# Designing an antibody Fv against a DUF3052 protein

The target is a DUF3052 domain-containing protein from an unclassified Stygiobacter.

Target sequence: MQAYWNTPLPQKLGLKENSIVGLIDPPRKLKEILGELPQGVKLVKNPKKQCELFLLFTLFMGGLESNFDEMNKLLSEKGSVWILWPKKTSGIESDLNQNEVRNYGLARGFVDYKVCSFDETWSGLKFCRRKK

Starting Fv, numbered sequentially along each chain: VH: EVQLQESGPSLVKPSQTLSLTCSVTGDSIRRLSWSWIRKFPGNKLEYMGYIDYEGKAKYHPSLKSRISITRDTSKNQHYLQLSSVTTEDTATYYCANLRLYYWGEGTLVTVSA VL: DIVLTQSPATLSVTPGDSVSLSCRASQSISIFVHWYQQKSHESPRLLIKYSDQLESGIPSRFSGSGSGTDFTLSINSVETEDFGMYFCQQAYSLLFTFGGGTKLEIK

Modelled complex:
């Protein structure tokens, strides 16, 4: 009965079997938040090699810009990035909201195409590179 | 409104560990990050490091082997420990939140034999 | 690690002079620079945030400019209460840094 009411968060994020997922500034409880992962998914903190998918956590616009620069150097041509910021109701200090994150991604030549409530603390927008 | 108060010994002997407490009062419902900054004789400021809302600390590279920043959320306190001090560590130590621009009054710590 | 270099180290002026203080970053930090004043025996006081946004309650003779690597704090017609230390701070990365400071002193 409960299985029919929930899409698992990894599925909402687009985590597929054997995916390699780059993590930038993840919360300590990320694995607890994600729950059961598809088989073979690898979560890589501070990756040094190209990735097809990133989860980029950020609290402030300055930190967003620096973390985005790091991510962008390692994002594959057809890759995607979730930019995740804290909800106002979380009480976590932040200067970000959905509009500011969206406008930032657009200014960097990316396009948002998914929105997700990650959990009670985090919201996310998924971006891919703008097609030329 | 948030208020910050540093406390700890004002005199520490060389080779010992400097230990300071920052007590936070006021708006305790927000999950904030907390920084330590020191001001040397000669008026130079050094950002020492911070502890984030989930208790993860980051430190200035020059201090990384000697510094620890920790917290006790139940007491609304965070702590600085600096090991193996020398006279070069004589400074006024501040706790702060540099996103809301709250500074403590600072506490002078002298390192002397 | 982002290094901020402030110049000059000391600036000696007469009240009424107009001055500019420089802050240069070791890499681009966009607009993420704040400026502080610190007088003797006081905690630092925020003057300017995000390169050019004057903090509430700060006199309009203070202004800031710049982006990328080069930033300037300007004081139009220095007043006697303006003497003291001035620091830039980067807020681009989560591990902040301060510049070495500029001492503004009476000539």
């Amino acid at each position: 009965m409960q299985a029919y009411w929930n899409t698992p968060l990894p599925q909402k994020l687009g985590l597929k079997e054997n995916s390699i997922v780059g993590l930038i500034d993840p919360p300590r409880k990320l694995k607890e938040i994600l729950g059961e992962l598809p088989q073979g998914v690898k979560l890589v903190k501070n990756p040094k090699k190209q990735c097809e998918l990133f989860l980029l956590f950020t609290l402030f616009m300055g930190g967003l810009e620096s973390n985005f620069d790091e991510m962008n150097k390692l994002l594959s041509e057809k890759g995607s990035v979730w930019i995740l910021w804290p909800k106002k109701t979380s009480g976590i200090e932040s200067d970000l909201n959905q509009n500011e994150v969206r406008n930032y991604g657009l200014a960097r030549g990316f396009v948002d195409y998914k929105v997700c409530s990650f959990d009670e603390t985090w919201s996310g927008l998924k971006f891919c590179r703008r097609k030329k | 409104e948030v208020q910050l108060q540093e406390s700890g010994p004002s005199l520490v002997k060389p080779s010992q560990t400097l230990s300071l407490t920052c007590s936070v009062t006021g708006d305790s419902i927000r999950r904030l990050s907390w920084s330590w900054i020191r001001k040397f004789p000669g008026n130079k400021l050094e950002y020492m490091g911070y502890i984030d809302y989930e208790g993860k600390a980051k430190y200035h590279p020059s201090l990384k082997s000697r510094i620890s920043i920790t917290r006790d959320t139940s007491k609304n306190q965070h702590y600085l420990q600096l090991s193996s001090v020398t006279t070069e560590d004589t400074a006024t130590y501040y706790c702060a939140n540099l996103r809301l621009y709250y500074w403590g009054e600072g506490t002078l710590v002298t390192v002397s034999a | 690690d982002i290094v901020l270099t402030q110049s000059p180290a000391t600036l000696s002026v007469t009240p009424g002079d107009s001055v500019s203080l420089s802050c240069r970053a070791s890499q681009s930090i966009s607009i993420f620079v704040h400026w502080y004043q610190q007088k003797s025996h006081e905690s630092p006081r925020l003057l300017i945030k995000y390169s050019d946004q004057l903090e509430s309650g700060i006199p309009s003779r203070f202004s800031g400019s710049g982006s990328g690597t080069d930033f300037t704090l300007s004081i139009n017609s220095v007043e006697t209460e303006d003497f003291g230390m001035y620091f830039c701070q980067q807020a681009y990365s989560l591990l902040f840094t301060f510049g070495g400071g500029t001492k503004l002193e009476i000539k």

All structures here are computer models, and every binding outcome is a prediction drawn from them, not a measurement.

## Variant 1

Where does swapping VL tyrosine 92 to valine land relative to the starting design?

Result: Below it, by prediction. In CDR-L3, the tyrosine rests against target Glu65 and Ser66 and hydrogen-bonds to Asp69. Valine is probably too short to cover this patch, and the model cannot place the variant reliably.

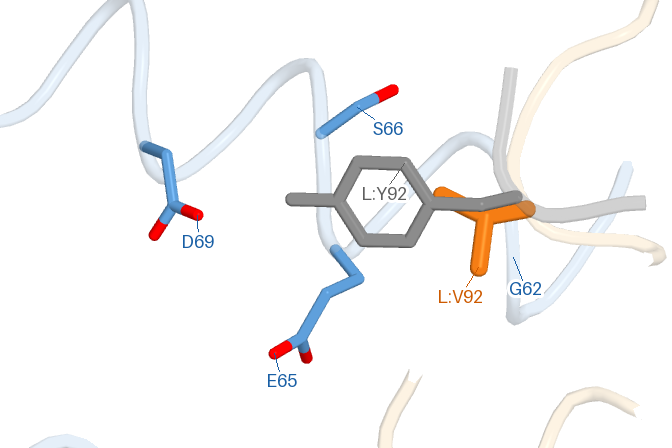
VL tyrosine 92 to valine near target Glu65, Ser66 and Asp69, with the old side chain gray, the new orange and the target blue. Dashes in these pictures mark polar contacts in a single prediction; some don't hold up in repeat predictions, and the text doesn't count them.

## Variant 2

Does swapping VH serine 33 to aspartate and VL tyrosine 50 to tryptophan at least match the current lead?

Result: No, it is predicted to fall far short. The original residues only graze target Glu93 and Asp95, respectively, and the new placement is uncertain. Aspartate may repel Glu93, or tryptophan may crowd its site.

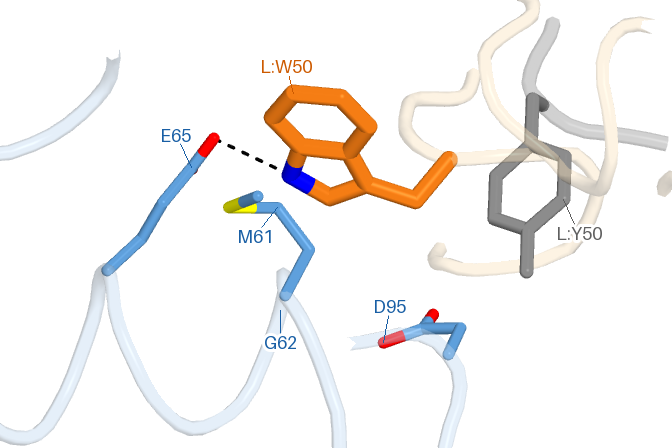
VL tyrosine 50 to tryptophan near target Met61 and Asp95.

## Variant 3

Is swapping VL serine 30 to tryptophan and VL phenylalanine 32 to glutamine harmful or helpful?

Result: Very harmful, the prediction suggests. In CDR-L1, the phenylalanine covers target Met61, Gly62 and Glu65, while the serine just reaches Glu65. No dependable binding geometry emerges, perhaps because glutamine is too polar or tryptophan too bulky.

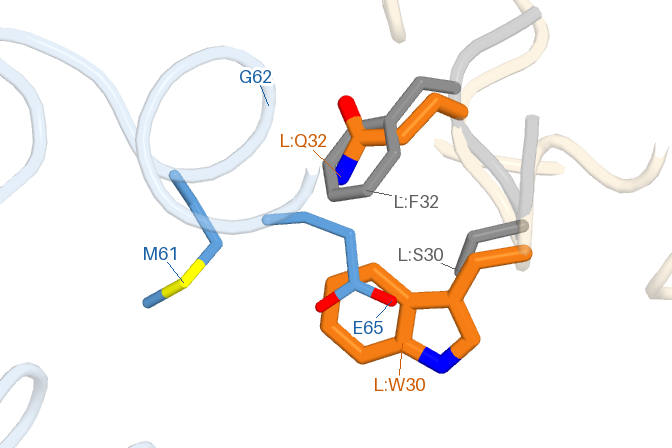
VL serine 30 to tryptophan and phenylalanine 32 to glutamine beside target Met61, Gly62 and Glu65.

## Variant 4

True or false: swapping VH arginine 99 to leucine weakens predicted binding.

Result: False; predicted binding is far better, and this becomes the current lead. Leucine keeps this CDR-H3 position's contacts with target Phe60 and Glu93 and adds a backbone hydrogen bond to Glu93. VL Leu94 also gains contact with Phe60, though VH Arg31 and Lys56 each lose a hydrogen bond. A compact, nonpolar side chain probably suits the phenyl ring better than a long, charged one.

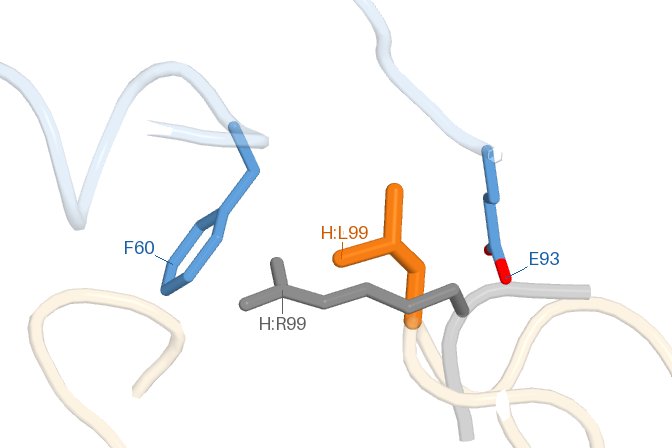
VH arginine 99 to leucine beside target Phe60 and Glu93.

## Variant 5

Where does swapping VL tyrosine 92 to phenylalanine land against the current lead?

Result: On par in the model, so the lead stays. The hydrogen bond to target Asp69 disappears, but contacts with Gly63, Glu65 and Ser66 survive. The ring seems to matter more than its hydroxyl.

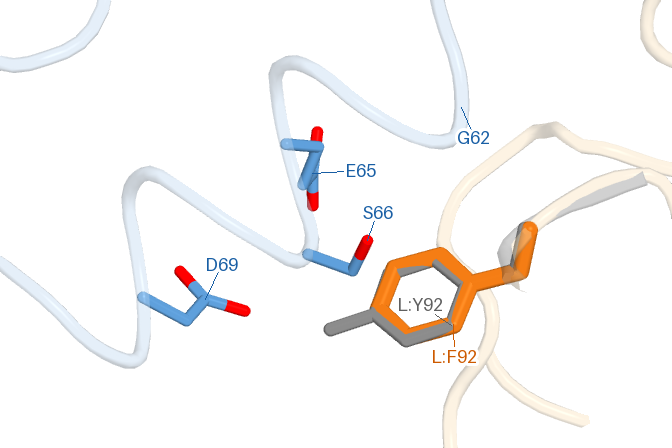
VL tyrosine 92 to phenylalanine near target Glu65, Ser66 and Asp69.

## Variant 6

Does swapping VH leucine 98 to tyrosine and VL tyrosine 92 to phenylalanine keep up with the current lead?

Result: No, its predicted binding falls short. VH Tyr98 meets target Leu59 and Phe60 but loses leucine's backbone hydrogen bond to Glu93. The VL swap is neutral alone, which points to the new tyrosine.

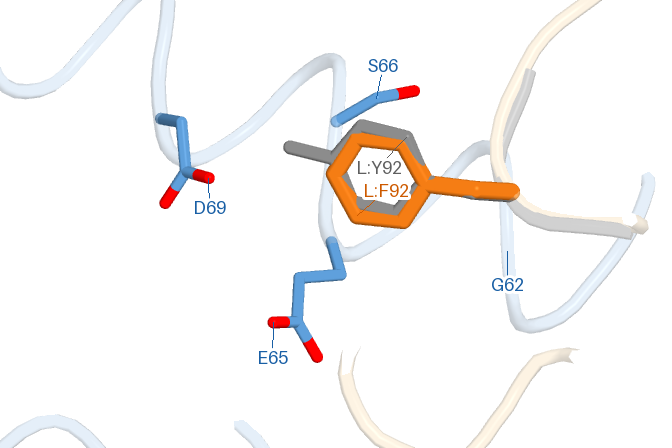
VL tyrosine 92 to phenylalanine beside target Gly62, Glu65, Ser66 and Asp69.

## Variant 7

Does swapping VL alanine 91 to glycine hurt or help?

Result: Neither, by prediction, and it is not kept. Both residues only brush target Phe60 and Gly62, with glycine also nearing Gly63. The methyl group apparently contributes little.

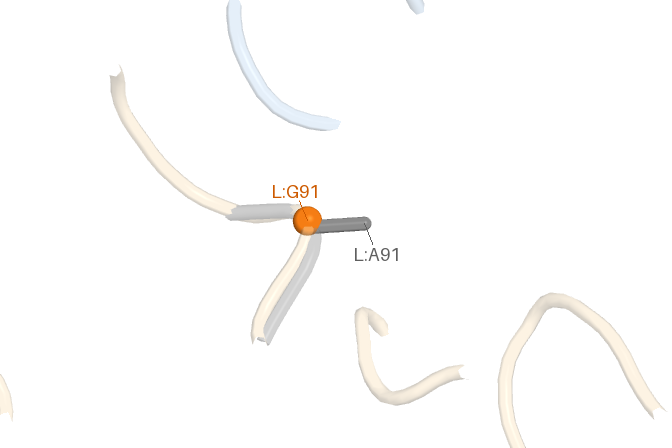
VL alanine 91 to glycine, with no target residue close enough to draw.

## Variant 8

True or false: swapping VL tyrosine 92 to aspartate weakens predicted binding.

Result: True, and severely. The model finds no trustworthy placement. Aspartate removes the ring and would put negative charge near target Glu65 and Asp69, where repulsion is likely.

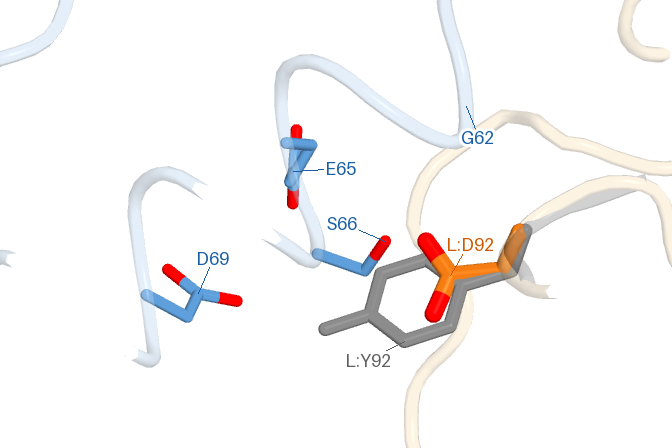
VL tyrosine 92 to aspartate, laid onto the earlier pose, near target Glu65 and Asp69.

## Variant 9

How does swapping VH arginine 31 to asparagine compare with the current lead?

Result: About level in the model, so the lead stands. This CDR-H1 position keeps its hydrogen bond to the target Ser90 backbone and its contact with Ile92, trading a bond to Thr121 for contact with Gly91. Positive charge seems dispensable here.

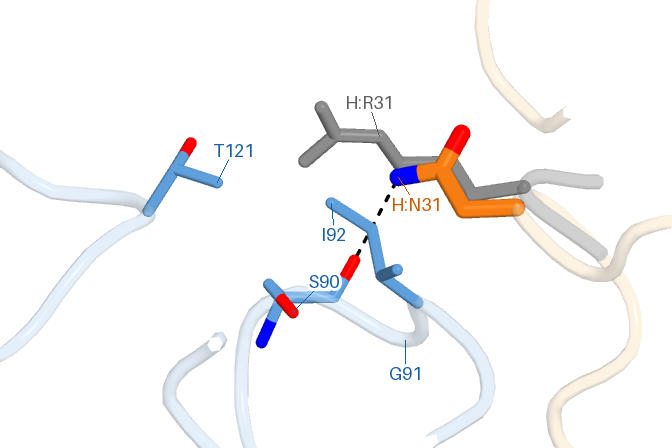
VH arginine 31 to asparagine near target Ser90, Gly91, Ile92 and Thr121.

## Variant 10

Is swapping VL serine 30 to arginine and VL tyrosine 50 to phenylalanine at least as good as the current lead?

Result: No, it is predicted to be worse. Arginine forms a salt bridge with target Glu65, but phenylalanine loses tyrosine's hydrogen bond to Asp95 and loosens contact with Met61. An exposed salt bridge may not repay those losses.

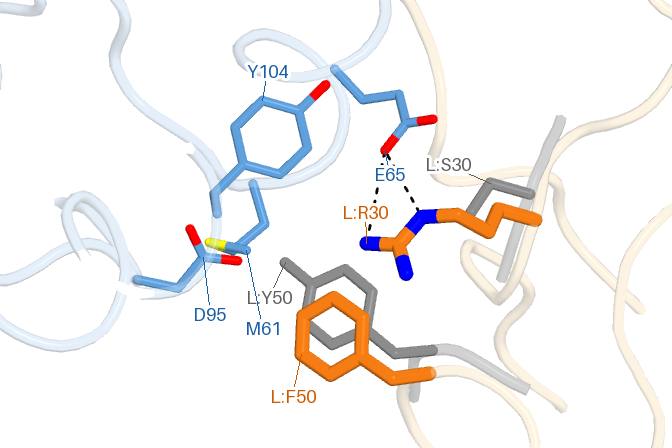
VL serine 30 to arginine and tyrosine 50 to phenylalanine near target Met61, Glu65 and Asp95.

## Variant 11

Is swapping VH leucine 99 to asparagine and VL tyrosine 92 to histidine harmful or helpful?

Result: Very harmful, according to the model, which cannot settle on a complex. More polar side chains replace the leucine against target Phe60 and the tyrosine against Glu65 and Ser66. Either could be responsible.

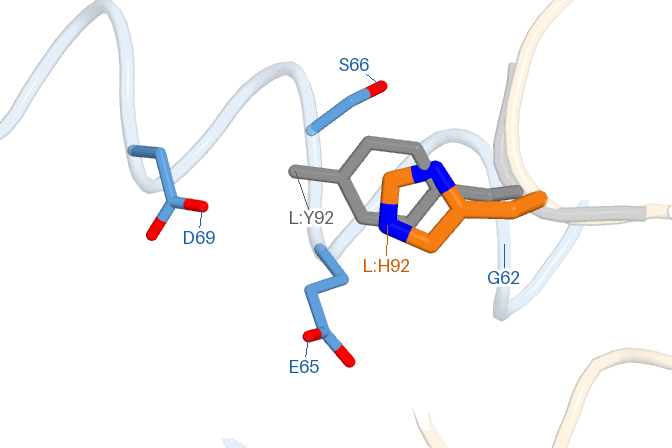
VL tyrosine 92 to histidine near target Glu65, Ser66 and Asp69.

## Variant 12

True or false: swapping VL alanine 91 to methionine and VL phenylalanine 96 to tryptophan lowers predicted binding.

Result: True. Tryptophan only skims target Phe60, which phenylalanine contacts closely, and methionine merely brushes Gly62. VL Phe32 and Tyr50 also lose contacts, suggesting that the extra bulk disturbs the fit.

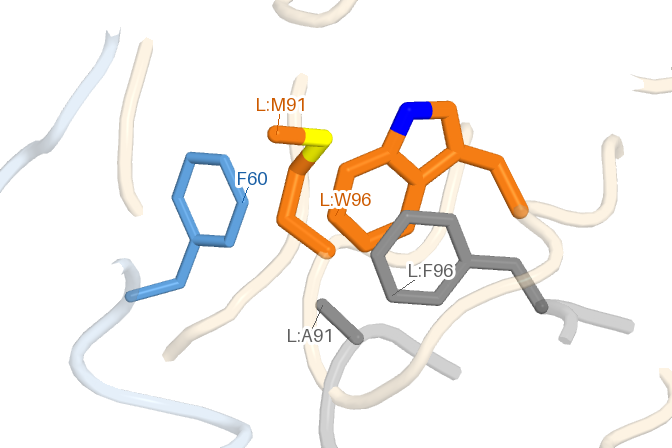
VL alanine 91 to methionine and phenylalanine 96 to tryptophan beside target Phe60.

## Variant 13

Where does swapping VH tyrosine 53 to methionine and VL phenylalanine 96 to tyrosine land against the current lead?

Result: Far below it, by prediction. The original rings lie against target Ile92 and Phe60, respectively, and the variant's position is unresolved. Losing a ring or adding a hydroxyl could each upset these nonpolar contacts.

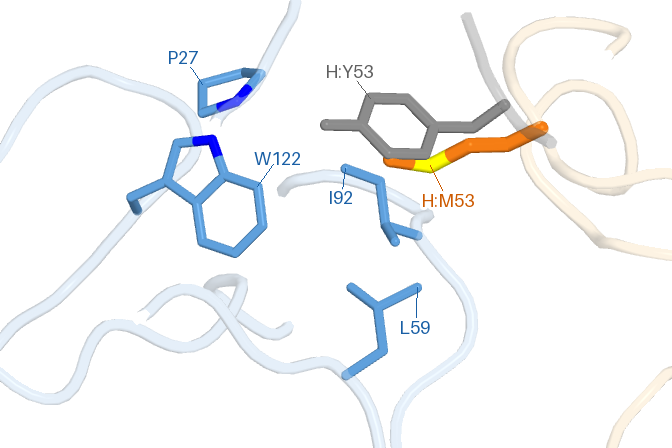
VH tyrosine 53 to methionine among target Pro27, Leu59, Ile92 and Trp122.

## Variant 14

Does swapping VH leucine 98 to phenylalanine and VL phenylalanine 32 to leucine hold level with the current lead?

Result: Yes, it is a predicted match, though not adopted. VH Phe98 adds contacts with target Leu59 and Phe60 and keeps the backbone bond to Glu93. VL Leu32 still covers Met61, Gly62 and Glu65. Both sites seem to tolerate another nonpolar shape, unless the effects cancel.

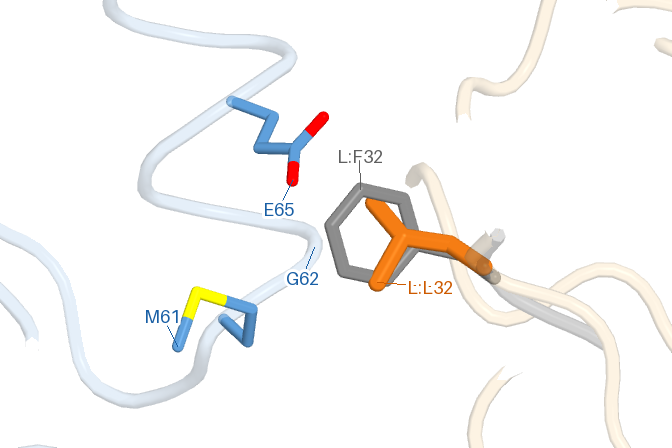
VL phenylalanine 32 to leucine against target Met61, Gly62 and Glu65.

## Variant 15

Does swapping VH leucine 32 to histidine and VL leucine 94 to tryptophan hurt or help?

Result: It helps predicted binding, and both swaps join the current lead. Tryptophan spans target Phe60 and Gly62, where leucine meets only Phe60, while histidine eases away from Glu93. The binder shifts: VH Tyr50 and Leu98 reach Phe60, VH Lys56 forms a salt bridge with Asp25, and VL Phe32 and Tyr50 lose some contacts. Fuller enclosure of Phe60 may explain the gain, but neither swap is tested alone.

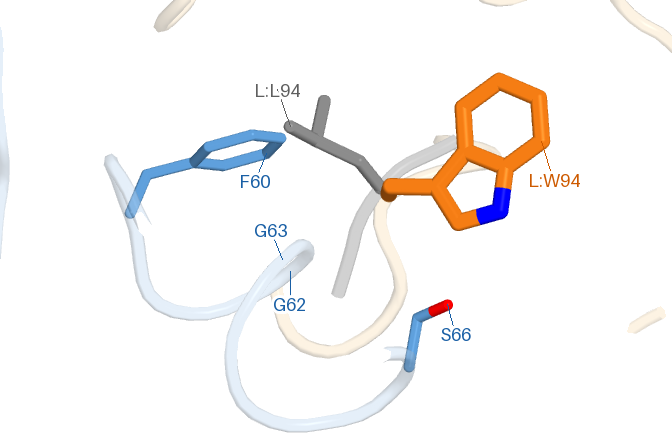
VL leucine 94 to tryptophan near target Phe60 and Gly62, with the old binder laid onto the new pose.

## Variant 16

True or false: swapping VH arginine 31 to lysine and VH leucine 98 to tyrosine reduces predicted binding.

Result: True, by a wide margin. Lysine still bonds to the target Ser90 backbone, and tyrosine keeps leucine's contacts while adding Leu59. These local contacts do not explain the drop, although VH Tyr50 loses its hold on target Phe60.

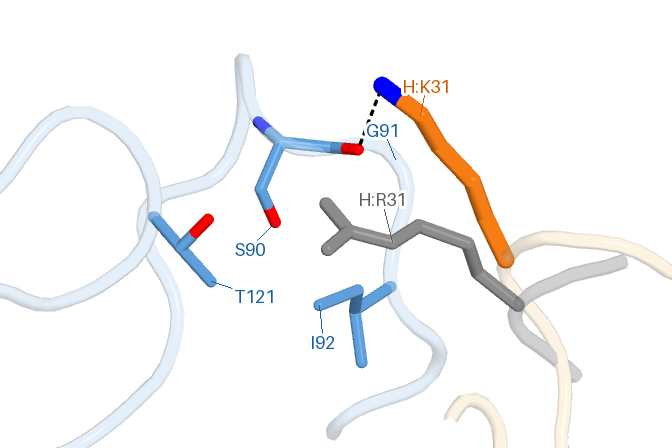
VH arginine 31 to lysine near target Ser90, Gly91, Ile92 and Thr121.

## Variant 17

Where does swapping VH leucine 98 to tyrosine and VL tyrosine 92 to phenylalanine land against this newer lead?

Result: Far below it, by prediction. VL Phe92 keeps contact with target Met61 and Glu65. VH Tyr98 touches Phe60 but lacks the backbone bond to Glu93, and VH Tyr50 again leaves Phe60. Every variant with VH Tyr98 loses, while the one with Phe98 holds level, so the hydroxyl may fit poorly.

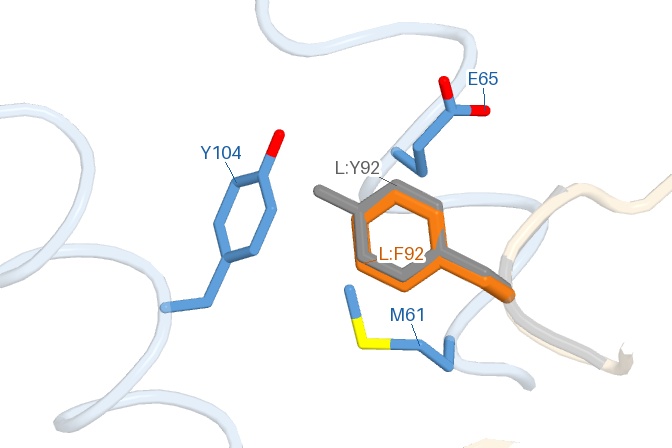
VL tyrosine 92 to phenylalanine near target Met61, Glu65 and Tyr104.

## What this target wants

The best design is variant 15, carrying VH arginine 99 to leucine, VH leucine 32 to histidine and VL leucine 94 to tryptophan. Its interface is modelled with confidence, and its predicted binding is far better than the start's.

Final sequence: VH: EVQLQESGPSLVKPSQTLSLTCSVTGDSIRRHSWSWIRKFPGNKLEYMGYIDYEGKAKYHPSLKSRISITRDTSKNQHYLQLSSVTTEDTATYYCANLLLYYWGEGTLVTVSA VL: DIVLTQSPATLSVTPGDSVSLSCRASQSISIFVHWYQQKSHESPRLLIKYSDQLESGIPSRFSGSGSGTDFTLSINSVETEDFGMYFCQQAYSWLFTFGGGTKLEIK

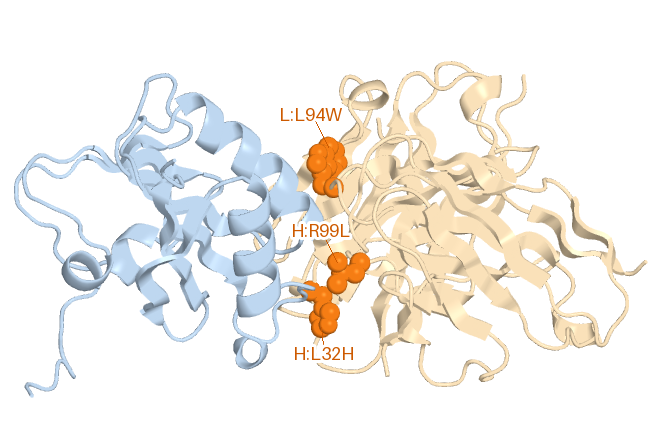
The final complex, target pale blue and binder pale orange, with changed side chains as orange spheres.

The predictions favor a largely nonpolar enclosure for target Phe60, built from VH Tyr50, Leu98 and Leu99 with VL Trp94 and Phe96. Nearby, they favor an aromatic ring at VL 92, a hydrophobic residue at VL 32 against target Met61, and VH Tyr53 against target Leu59 and Ile92.

Polar contacts surround this core. Target Glu93 bonds to VH Asn97 and the CDR-H3 backbone, Asp95 to VL Tyr50, and the Ser90 backbone to VH 31, where arginine or asparagine serves. VH Glu54 and Lys56, never varied, hold the target's Asp25 to Arg28 loop.

The predictions argue against arginine at VH 99 and valine or aspartate at VL 92. On evidence from paired swaps, they also disfavor tyrosine at VH 98 and replacing VL Tyr50 or Phe96.